# Designing a minibinder for a MazG domain protein

The target is a MazG nucleotide pyrophosphohydrolase domain-containing protein from Coprobacillaceae.

Target sequence: MDAHKRRKVRNIFDAIIWNAPELEKICKVWGNQHMLTIAMEECAELIQAVSKIKRNGSNPVDGEHLAEETADVLICICELFLMGYLNVDKTAKIFKEKVKRSMQRTQDYVKQLEEEAKYNGDL

Starting binder sequence: QNPEEVESFLEEAIESGEDIEDRLEEIIEESGGEDDDAKDILEENKESLEELERLYEDFEKHGSLSRVGLLRLFLFFLFFFFLDDQVDELAQ

The two are predicted to dock like this:
Amino acid sequence: MDAHKRRKVRNIFDAIIWNAPELEKICKVWGNQHMLTIAMEECAELIQAVSKIKRNGSNPVDGEHLAEETADVLICICELFLMGYLNVDKTAKIFKEKVKRSMQRTQDYVKQLEEEAKYNGDL
Amino acid sequence: QNPEEVESFLEEAIESGEDIEDRLEEIIEESGGEDDDAKDILEENKESLEELERLYEDFEKHGSLSRVGLLRLFLFFLFFFFLDDQVDELAQ
Repeated sequence: MDAHKRRKVRNIFDAIIWNAPELEKICKVWGNQHMLTIAMEECAELIQAVSKIKRNGSNPVDGEHLAEETADVLICICELFLMGYLNVDKTAKIFKEKVKRSMQRTQDYVKQLEEEAKYNGDL
Repeated sequence: QNPEEVESFLEEAIESGEDIEDRLEEIIEESGGEDDDAKDILEENKESLEELERLYEDFEKHGSLSRVGLLRLFLFFLFFFFLDDQVDELAQ
């Protein structure tokens, strides 16, 4: 990840860290059941935004829409933690394991492609 | 919250940040102080460690973290988790 992309990711985390008390307050005012419903709706909106990117390719309008729905889902995820539905330690351990597994699957796929290229090159 | 699990997570996150700091300082020293990217990352890493140390102090004082504190801990964990690979690339 280059320096510009790292700073942009850092800025998102800082925004969440700074606003976490206000997000907790929002959850308390509306109540957990309402916030869970919103989380479901925002996930559906993100799926729709991703579908548009797949259909139309990269473009400024669909990119802005994707960014909007991505921010909404990030907020909803943070609110699941703030409502107390998620154990941070367990989530972190699962996150590490899933990334490790994904990297291993990717390495295995790259090795498979390299072996296929070697075999096809011999033929 | 399970206080033993939270303390272990705080310690793991702090250790990760300290390891990254040490590796960045080594990179900067080997460059004769000329690696501006490593310097920028080091400054941000020090800011994150300072906040984590405050969270650890809050935990020691109260025996627990607030839900905001737990979320912040998780976010710092993610920050260090992603930095680990970047620092390895800089060292090469």

All structures and outcomes here come from a prediction model rather than measurement, and real binding may differ.

## Ser48→Asn, Leu70→Ile and Phe74→Leu

This variant ranks far lower than the starting design. At the start, binder Ser48 in helix 2 hydrogen-bonds to target Arg10. In binder helix 3, Leu70 rests against target Val88, and Phe74 fills a patch formed by target Phe81, Val88, Thr91 and Ala92. The variant cannot be placed reliably on the target, so its contacts are unknown. A leucine may cover that patch less fully than a ring, but any of the edits could be responsible.

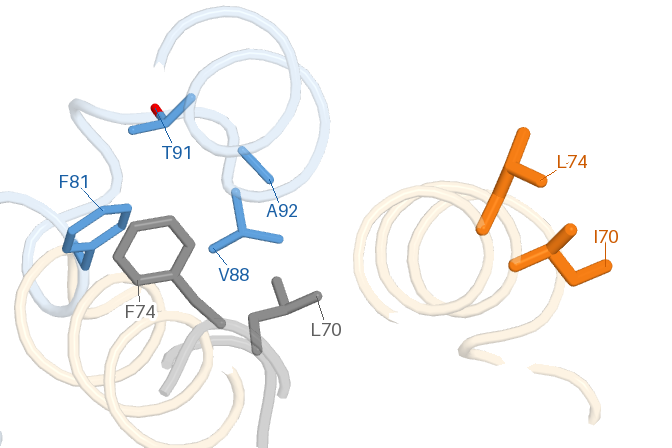
Phe74→Leu and Leu70→Ile, laid onto the earlier pose near target Phe81, Val88, Thr91 and Ala92, with old side chains gray, new ones orange and target residues blue. Throughout, dashed lines are the polar contacts of just the one model drawn; the text goes by what most predictions agree on, which may be fewer bonds.

## Leu78→Trp

This edit is predicted to weaken binding greatly. Binder Leu78, in helix 3, lies against target Phe95, and with tryptophan there no dependable complex emerges. Both side chains are hydrophobic, so the likely problem is fitting a broad, rigid indole into a space suited to leucine.

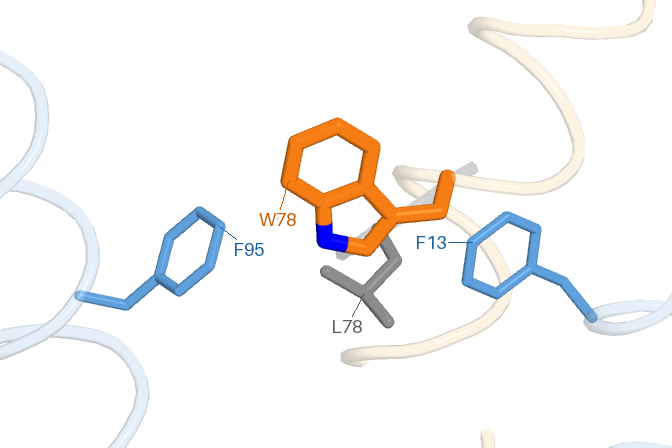
Leu78→Trp beside target Phe13 and Phe95.

## Leu71→Thr, Phe81→Met and Leu83→Phe

Together these helix 3 edits are predicted to be very damaging. Binder Leu71 sits among target Cys78, Phe81 and Leu82, while the binder's own Phe81 meets target Phe95, Lys96 and Val99. Binder Leu83 only grazes target Arg6. The variant's placement is uncertain. A short, polar threonine seems a poor match for a hydrophobic site, though its effect is not isolated.

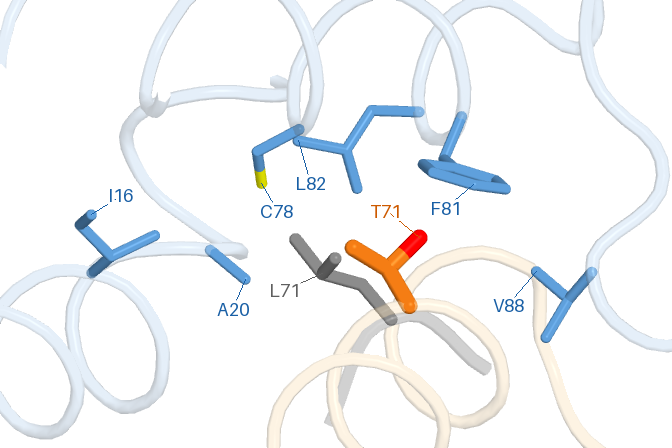
Leu71→Thr near target Cys78, Phe81 and Leu82.

## Glu5→Lys, Glu47→Tyr and Gln86→Phe

The variant ranks lower. Binder Glu5, in helix 1, sits near the like-charged target Asp89, so lysine might seem a natural replacement. However, binder Gln86 hydrogen-bonds to the backbone of target Met1, which a phenylalanine side chain cannot do. Binder Glu47 makes only marginal contact with target Arg10. Without a trustworthy structure, any benefit of the charge reversal cannot be separated from the other edits.

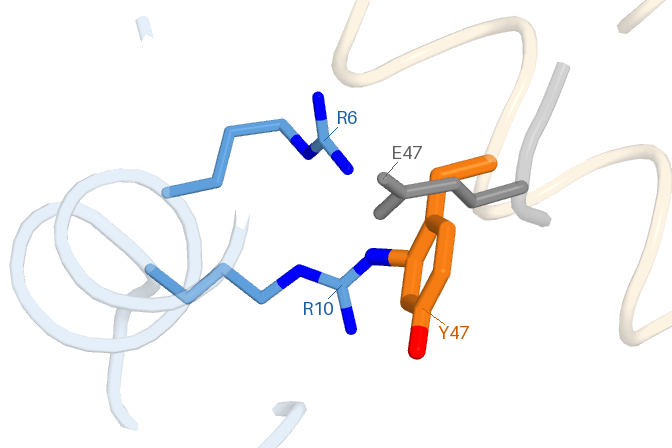
Glu47→Tyr near target Arg6 and Arg10.

## Glu44→Tyr

This edit is predicted to be tolerated, ranking about the same, and is not kept. Binder Glu44, in helix 2, forms salt bridges with target Arg6 and Arg7 and also contacts Arg10. Tyrosine gives up the bridges, lies against target Arg10, Asn11 and Asp14, and hydrogen-bonds to Asn11. Binder Ile41, Ser48 and Phe79 also lose contacts. The new interactions may offset the losses, which suggests that this position needs no negative charge.

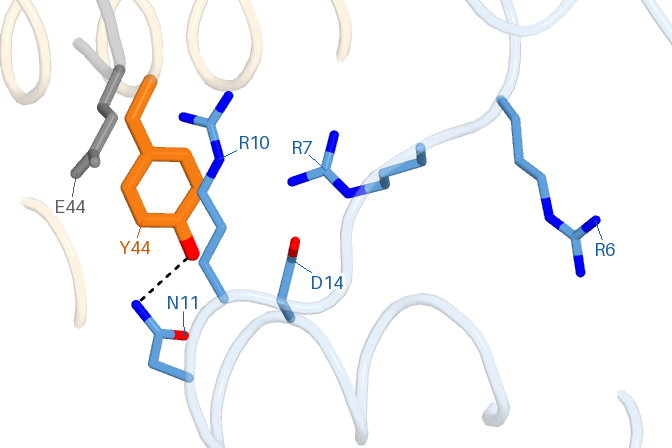
Glu44→Tyr among target Arg6, Arg7, Arg10, Asn11 and Asp14.

## Phe9→Gly, Arg72→Phe and Leu75→Phe

Predicted binding is much weaker for this variant. Binder Phe9, in helix 1, covers target Val88, Asp89 and Ala92. In helix 3, binder Arg72 hydrogen-bonds to the backbone of target Ile17, and binder Leu75 touches target Ile16 and Ile17. The model finds no convincing arrangement for the variant. Glycine removes a side chain and tends to destabilize helices, while the new rings add bulk and remove a hydrogen-bond donor. Any of these could contribute.

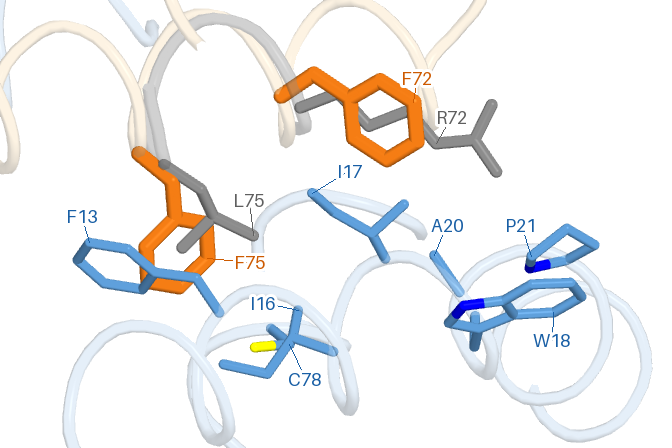
Leu75→Phe and Arg72→Phe near target Phe13, Ile16, Ile17 and Pro21.

## Gln1→Asp, Ser8→Arg and Leu75→Met

This variant ranks higher and becomes the best design so far, carrying all three edits forward. Binder Gln1, in the terminal loop, has no lasting target contact, whereas aspartate hydrogen-bonds to target Asn87. Binder position 8 makes no steady contact either way, and Met75 keeps leucine's contacts with target Ile16 and Ile17. Helix 2 contacts also shift, with binder Glu51 gaining a salt bridge to target Arg7. The new polar contacts may help, but no single edit can take the credit.

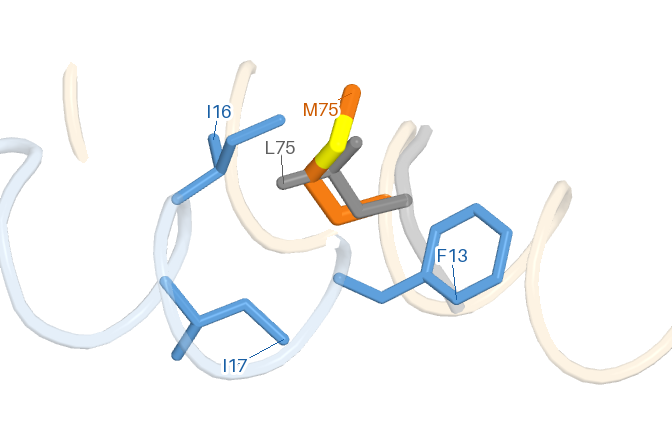
Leu75→Met beside target Phe13, Ile16 and Ile17.

## Phe9→Leu, Arg72→Ser and Phe79→Ile

These edits are predicted to be highly damaging. Binder Leu9 only brushes target Val88 and Asp89 and no longer reaches Ala92. Binder Ser72 still touches target Ile17 but loses arginine's backbone hydrogen bond and its contact with target Pro21. Binder Ile79, in helix 3, keeps the contact with target Phe13. All three side chains are smaller, and the pattern suggests that they fail to span the gap between the proteins.

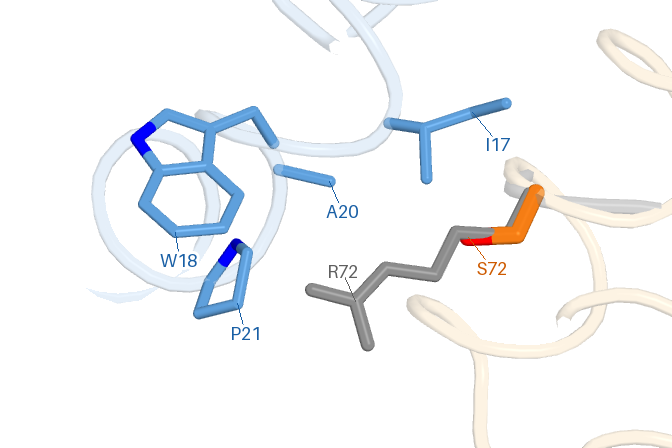
Arg72→Ser near target Ile17, Trp18, Ala20 and Pro21.

## Asp1→Asn, Leu71→Val and Phe74→Arg

The variant falls far below the best design so far in the ranking. Binder Asp1 bonds to target Asn87, while binder Leu71 and Phe74 occupy adjoining, largely nonpolar sites around target Phe81. No reliable binding geometry is obtained. Valine shortens one hydrophobic anchor and arginine puts a charge in place of the other, both plausible costs. The milder change at binder position 1 cannot be judged separately.

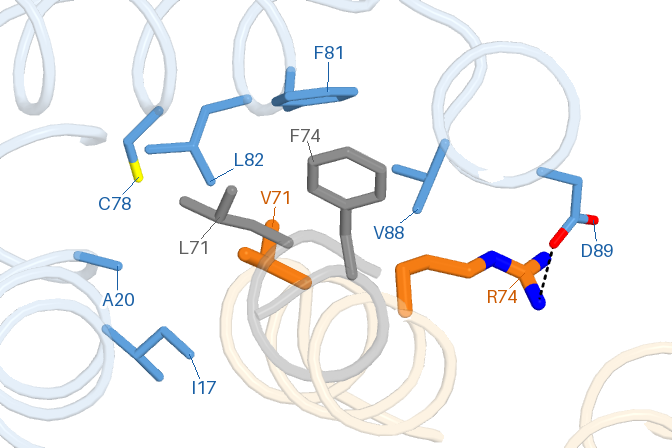
Leu71→Val and Phe74→Arg near target Cys78, Phe81, Leu82 and Val88.

## Phe9→Trp, Arg67→Ala and Leu71→Trp

This combination is predicted to weaken binding sharply. Binder Arg67, in helix 3, lies along target Leu82, Met83 and Gly84 and hydrogen-bonds to the Met83 backbone, a bond alanine cannot supply. The tryptophans enlarge binder residues already in contact with the target, Phe9 at Val88 and Leu71 at Cys78 and Phe81. Crowding is possible, but the modelled complex is too uncertain to show it.

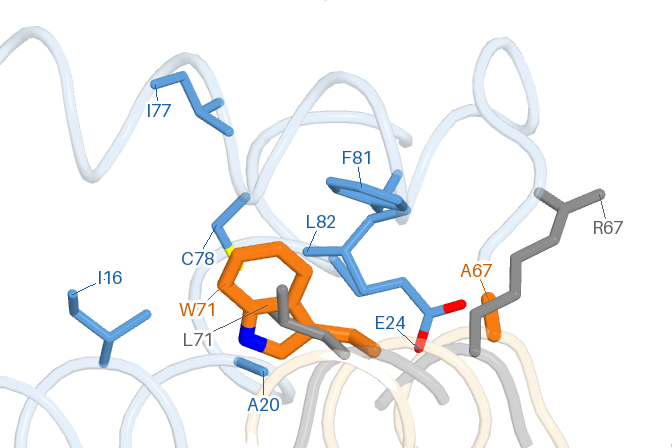
Leu71→Trp and Arg67→Ala near target Ile16, Cys78, Phe81 and Leu82.

## Glu44→Phe, Glu51→Gln and Arg67→Asn

These edits are predicted to strengthen binding, and all three enter the best design so far. Binder Glu44 has by now settled near target Asn11 and the like-charged Asp14. Phenylalanine removes that repulsion and lies against target Arg6, Arg7 and Arg10, whose long side chains and flat guanidinium groups suit an aromatic ring. Binder Gln51 trades a salt bridge with target Arg7 for a hydrogen bond to Arg10, and binder Asn67 bonds to the backbone of target Leu82 instead of Met83. Binder Asp37 and Asp40 also gain salt bridges to target Arg6. Since tyrosine alone at position 44 makes little difference in the earlier design, the ring cannot be assumed to explain the gain.

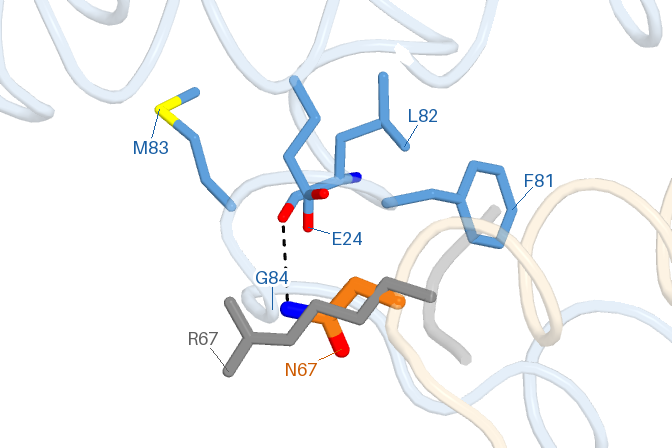
Arg67→Asn beside target Leu82, Met83 and Gly84.

## Arg72→Tyr, Phe74→Trp and Met75→Ile

The ranking drops steeply for this variant. Binder Tyr72 keeps a hydrogen bond to the backbone of target Ile17 but loses Pro21. Binder Trp74 retains target Phe81, Thr91 and Ala92 but loses Val88. Binder Ile75 meets target Phe13, Ile16 and Ile17, just as methionine does. These modest changes do not fully explain so large a drop, though the new shapes may fit less closely.

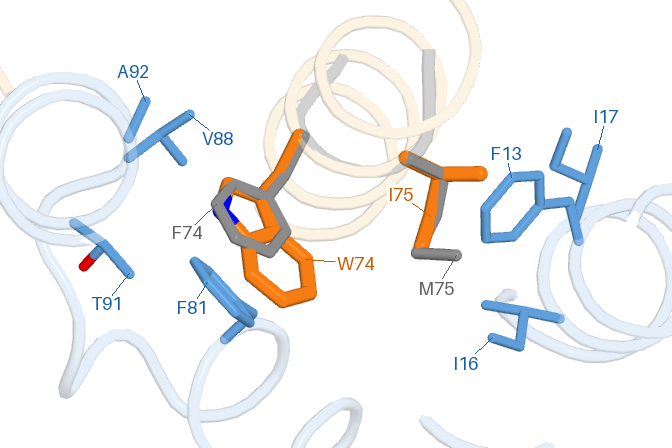
Phe74→Trp and Met75→Ile near target Phe13, Ile16, Ile17, Phe81 and Val88.

## Gln51→Leu

On its own, this edit is predicted to be severely damaging. Binder Gln51, in helix 2, hydrogen-bonds to target Arg10, while leucine finds no steady partner. Binder Phe82 and Gln86 also lose contact with target Arg6. A polar side chain probably suits this spot beside the target's arginines better, although one lost bond need not account for the whole effect.

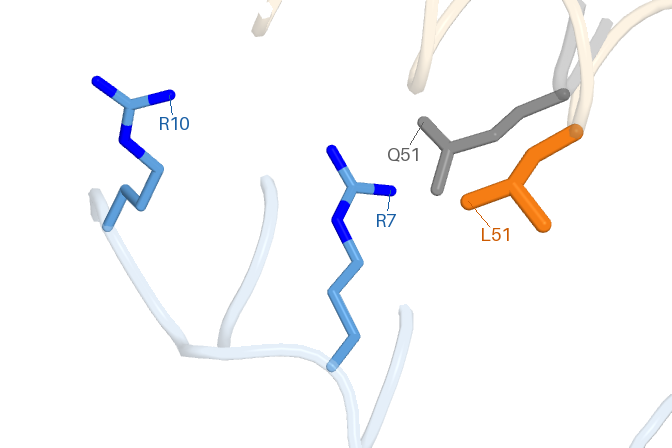
Gln51→Leu near target Arg7 and Arg10.

## Asp40→Gln

The edit is predicted to be advantageous and joins the best design so far. Binder Asp40, in helix 2, forms a salt bridge with target Arg6. Glutamine hydrogen-bonds to both Arg6 and the backbone of target Ala3, and nestles against both residues. Its extra length and an amide that can donate as well as accept probably outweigh the lost charge. Binder Gln51 loses its bond to target Arg10 here, so that particular bond appears dispensable.

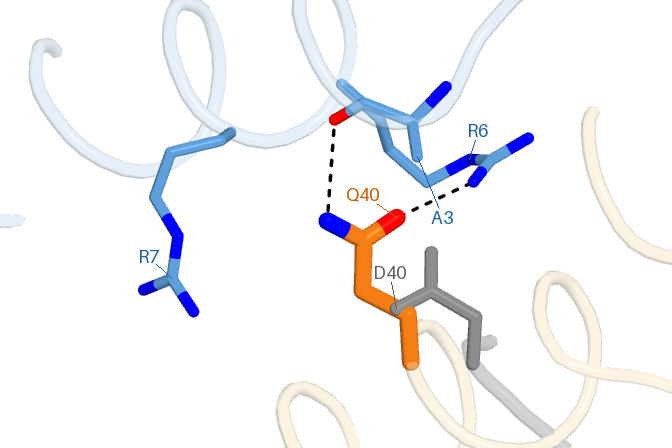
Asp40→Gln beside target Ala3, Arg6 and Arg7.

## Asp37→Ser, Arg72→Leu and Phe79→Tyr

This variant ranks much lower. Binder Asp37 forms a salt bridge with target Arg6, and binder Arg72 bonds to the backbone of target Ile17, neither of which the replacements can reproduce. Tyrosine adds a hydroxyl where binder Phe79 meets target Arg10 and Phe13. The binder's position becomes uncertain, and the loss cannot be assigned to one edit.

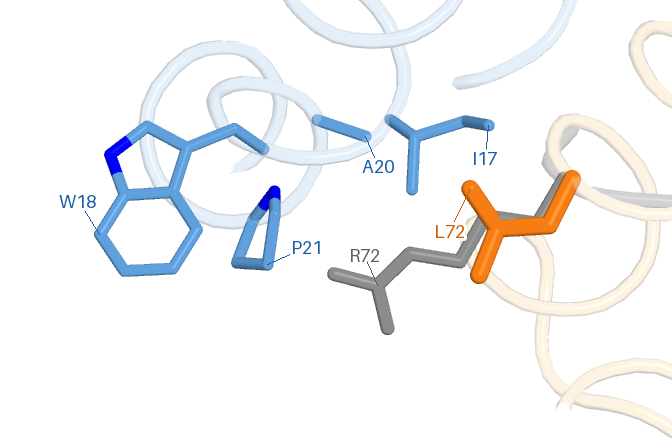
Arg72→Leu near target Ile17, Trp18, Ala20 and Pro21.

## Phe82→Tyr

Predicted binding is essentially unchanged, and phenylalanine stays. Binder Phe82, in helix 3, touches target Met1, Arg6 and Val9. Tyrosine keeps the last two and loses Met1, and binder Glu89 also loses its bond to the Met1 backbone. The site seems to have room for a hydroxyl without rewarding it.

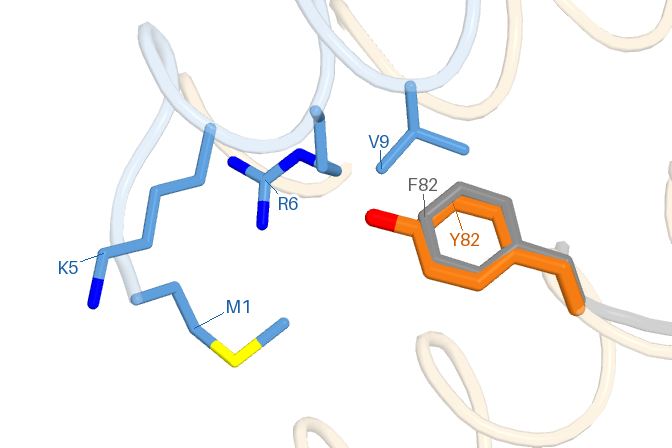
Phe82→Tyr near target Met1, Arg6 and Val9.

## Phe44→Glu, Phe77→Ile and Glu89→Trp

A large loss of binding is predicted for these edits. Binder Glu44 regains a salt bridge with target Arg6 but gives up the ring's broad contact with the arginines. In helix 3, binder Ile77 reaches only target Ala92, where phenylalanine also covers Phe95 and Lys96. Binder Trp89 loses glutamate's bond to the backbone of target Met1 and finds no replacement. With binder Phe9 also losing target Val88 and Ala92, the interface appears to loosen in several places.

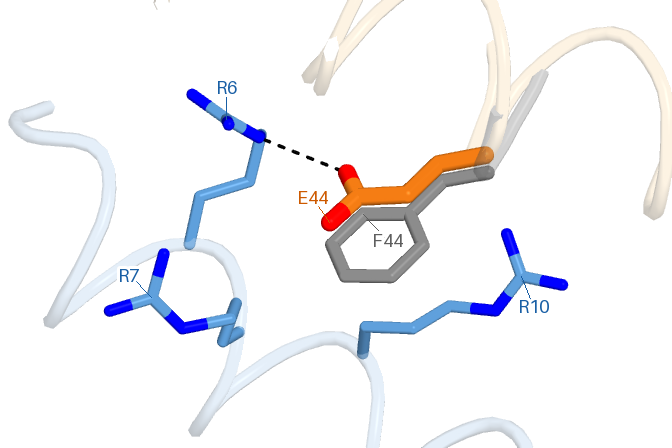
Phe44→Glu beside target Arg6, Arg7 and Arg10.

## Gln40→Glu, Met75→Arg and Glu89→Asp

This variant ranks far lower, and its edits are dropped. Glutamate lacks the donor that binder Gln40 offers the backbone of target Ala3. Arginine brings a charge to where binder Met75 meets the hydrophobic target residues Phe13, Ile16 and Ile17. Aspartate shortens the reach of binder position 89 toward target Met1. These are only possible causes, since the complex cannot be modelled with confidence.

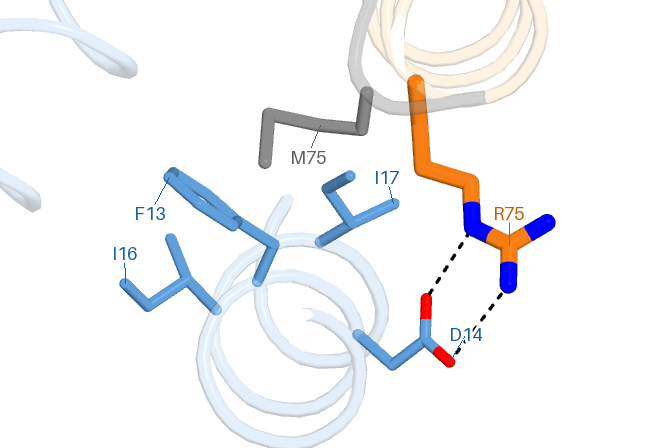
Met75→Arg near target Phe13, Asp14, Ile16 and Ile17.

## The resulting design

The best design overall carries Gln1→Asp, Ser8→Arg, Asp40→Gln, Glu44→Phe, Glu51→Gln, Arg67→Asn and Leu75→Met. It ranks far higher than the start, and its interface is predicted with confidence.

Final binder sequence: DNPEEVERFLEEAIESGEDIEDRLEEIIEESGGEDDDAKQILEFNKESLEQLERLYEDFEKHGSLSNVGLLRLFMFFLFFFFLDDQVDELAQ

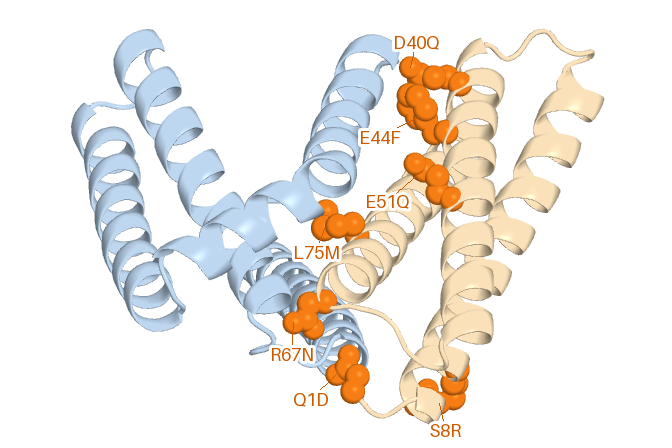
The whole final complex, with the target pale blue, the binder pale orange and side chains that differ from the start as orange spheres.

## What this target wants from a binder

The predictions favor a closely fitted hydrophobic face on binder helix 3. Binder Leu71 and Phe74 surround target Phe81, Met75 and Phe79 cover target Phe13, and Phe77, Leu78 and Phe81 gather around target Phe95. Binder Phe9 extends this face over target Val88 and Ala92. Methionine or leucine fits at binder position 75, and either phenylalanine or tyrosine at 82.

Around that face, the predictions favor polar side chains that reach the target's backbone: binder Gln40 to Ala3, Asn67 to Leu82 and Arg72 to Ile17. Binder Asp1 adds a bond to target Asn87. Facing target Arg6, Arg7 and Arg10, the best design mixes an acid at 37, amides at 40 and 51, and a ring at 44. Of the retained edits, only Asp40→Gln is shown to help by itself.

The clearest things to avoid are tryptophan at binder position 78 and leucine at 51. Variants that shrink, enlarge or add charge to the anchors at 9, 71, 74 and 77, put a charge at 75, or replace Arg72 also rank poorly, though always with other edits present.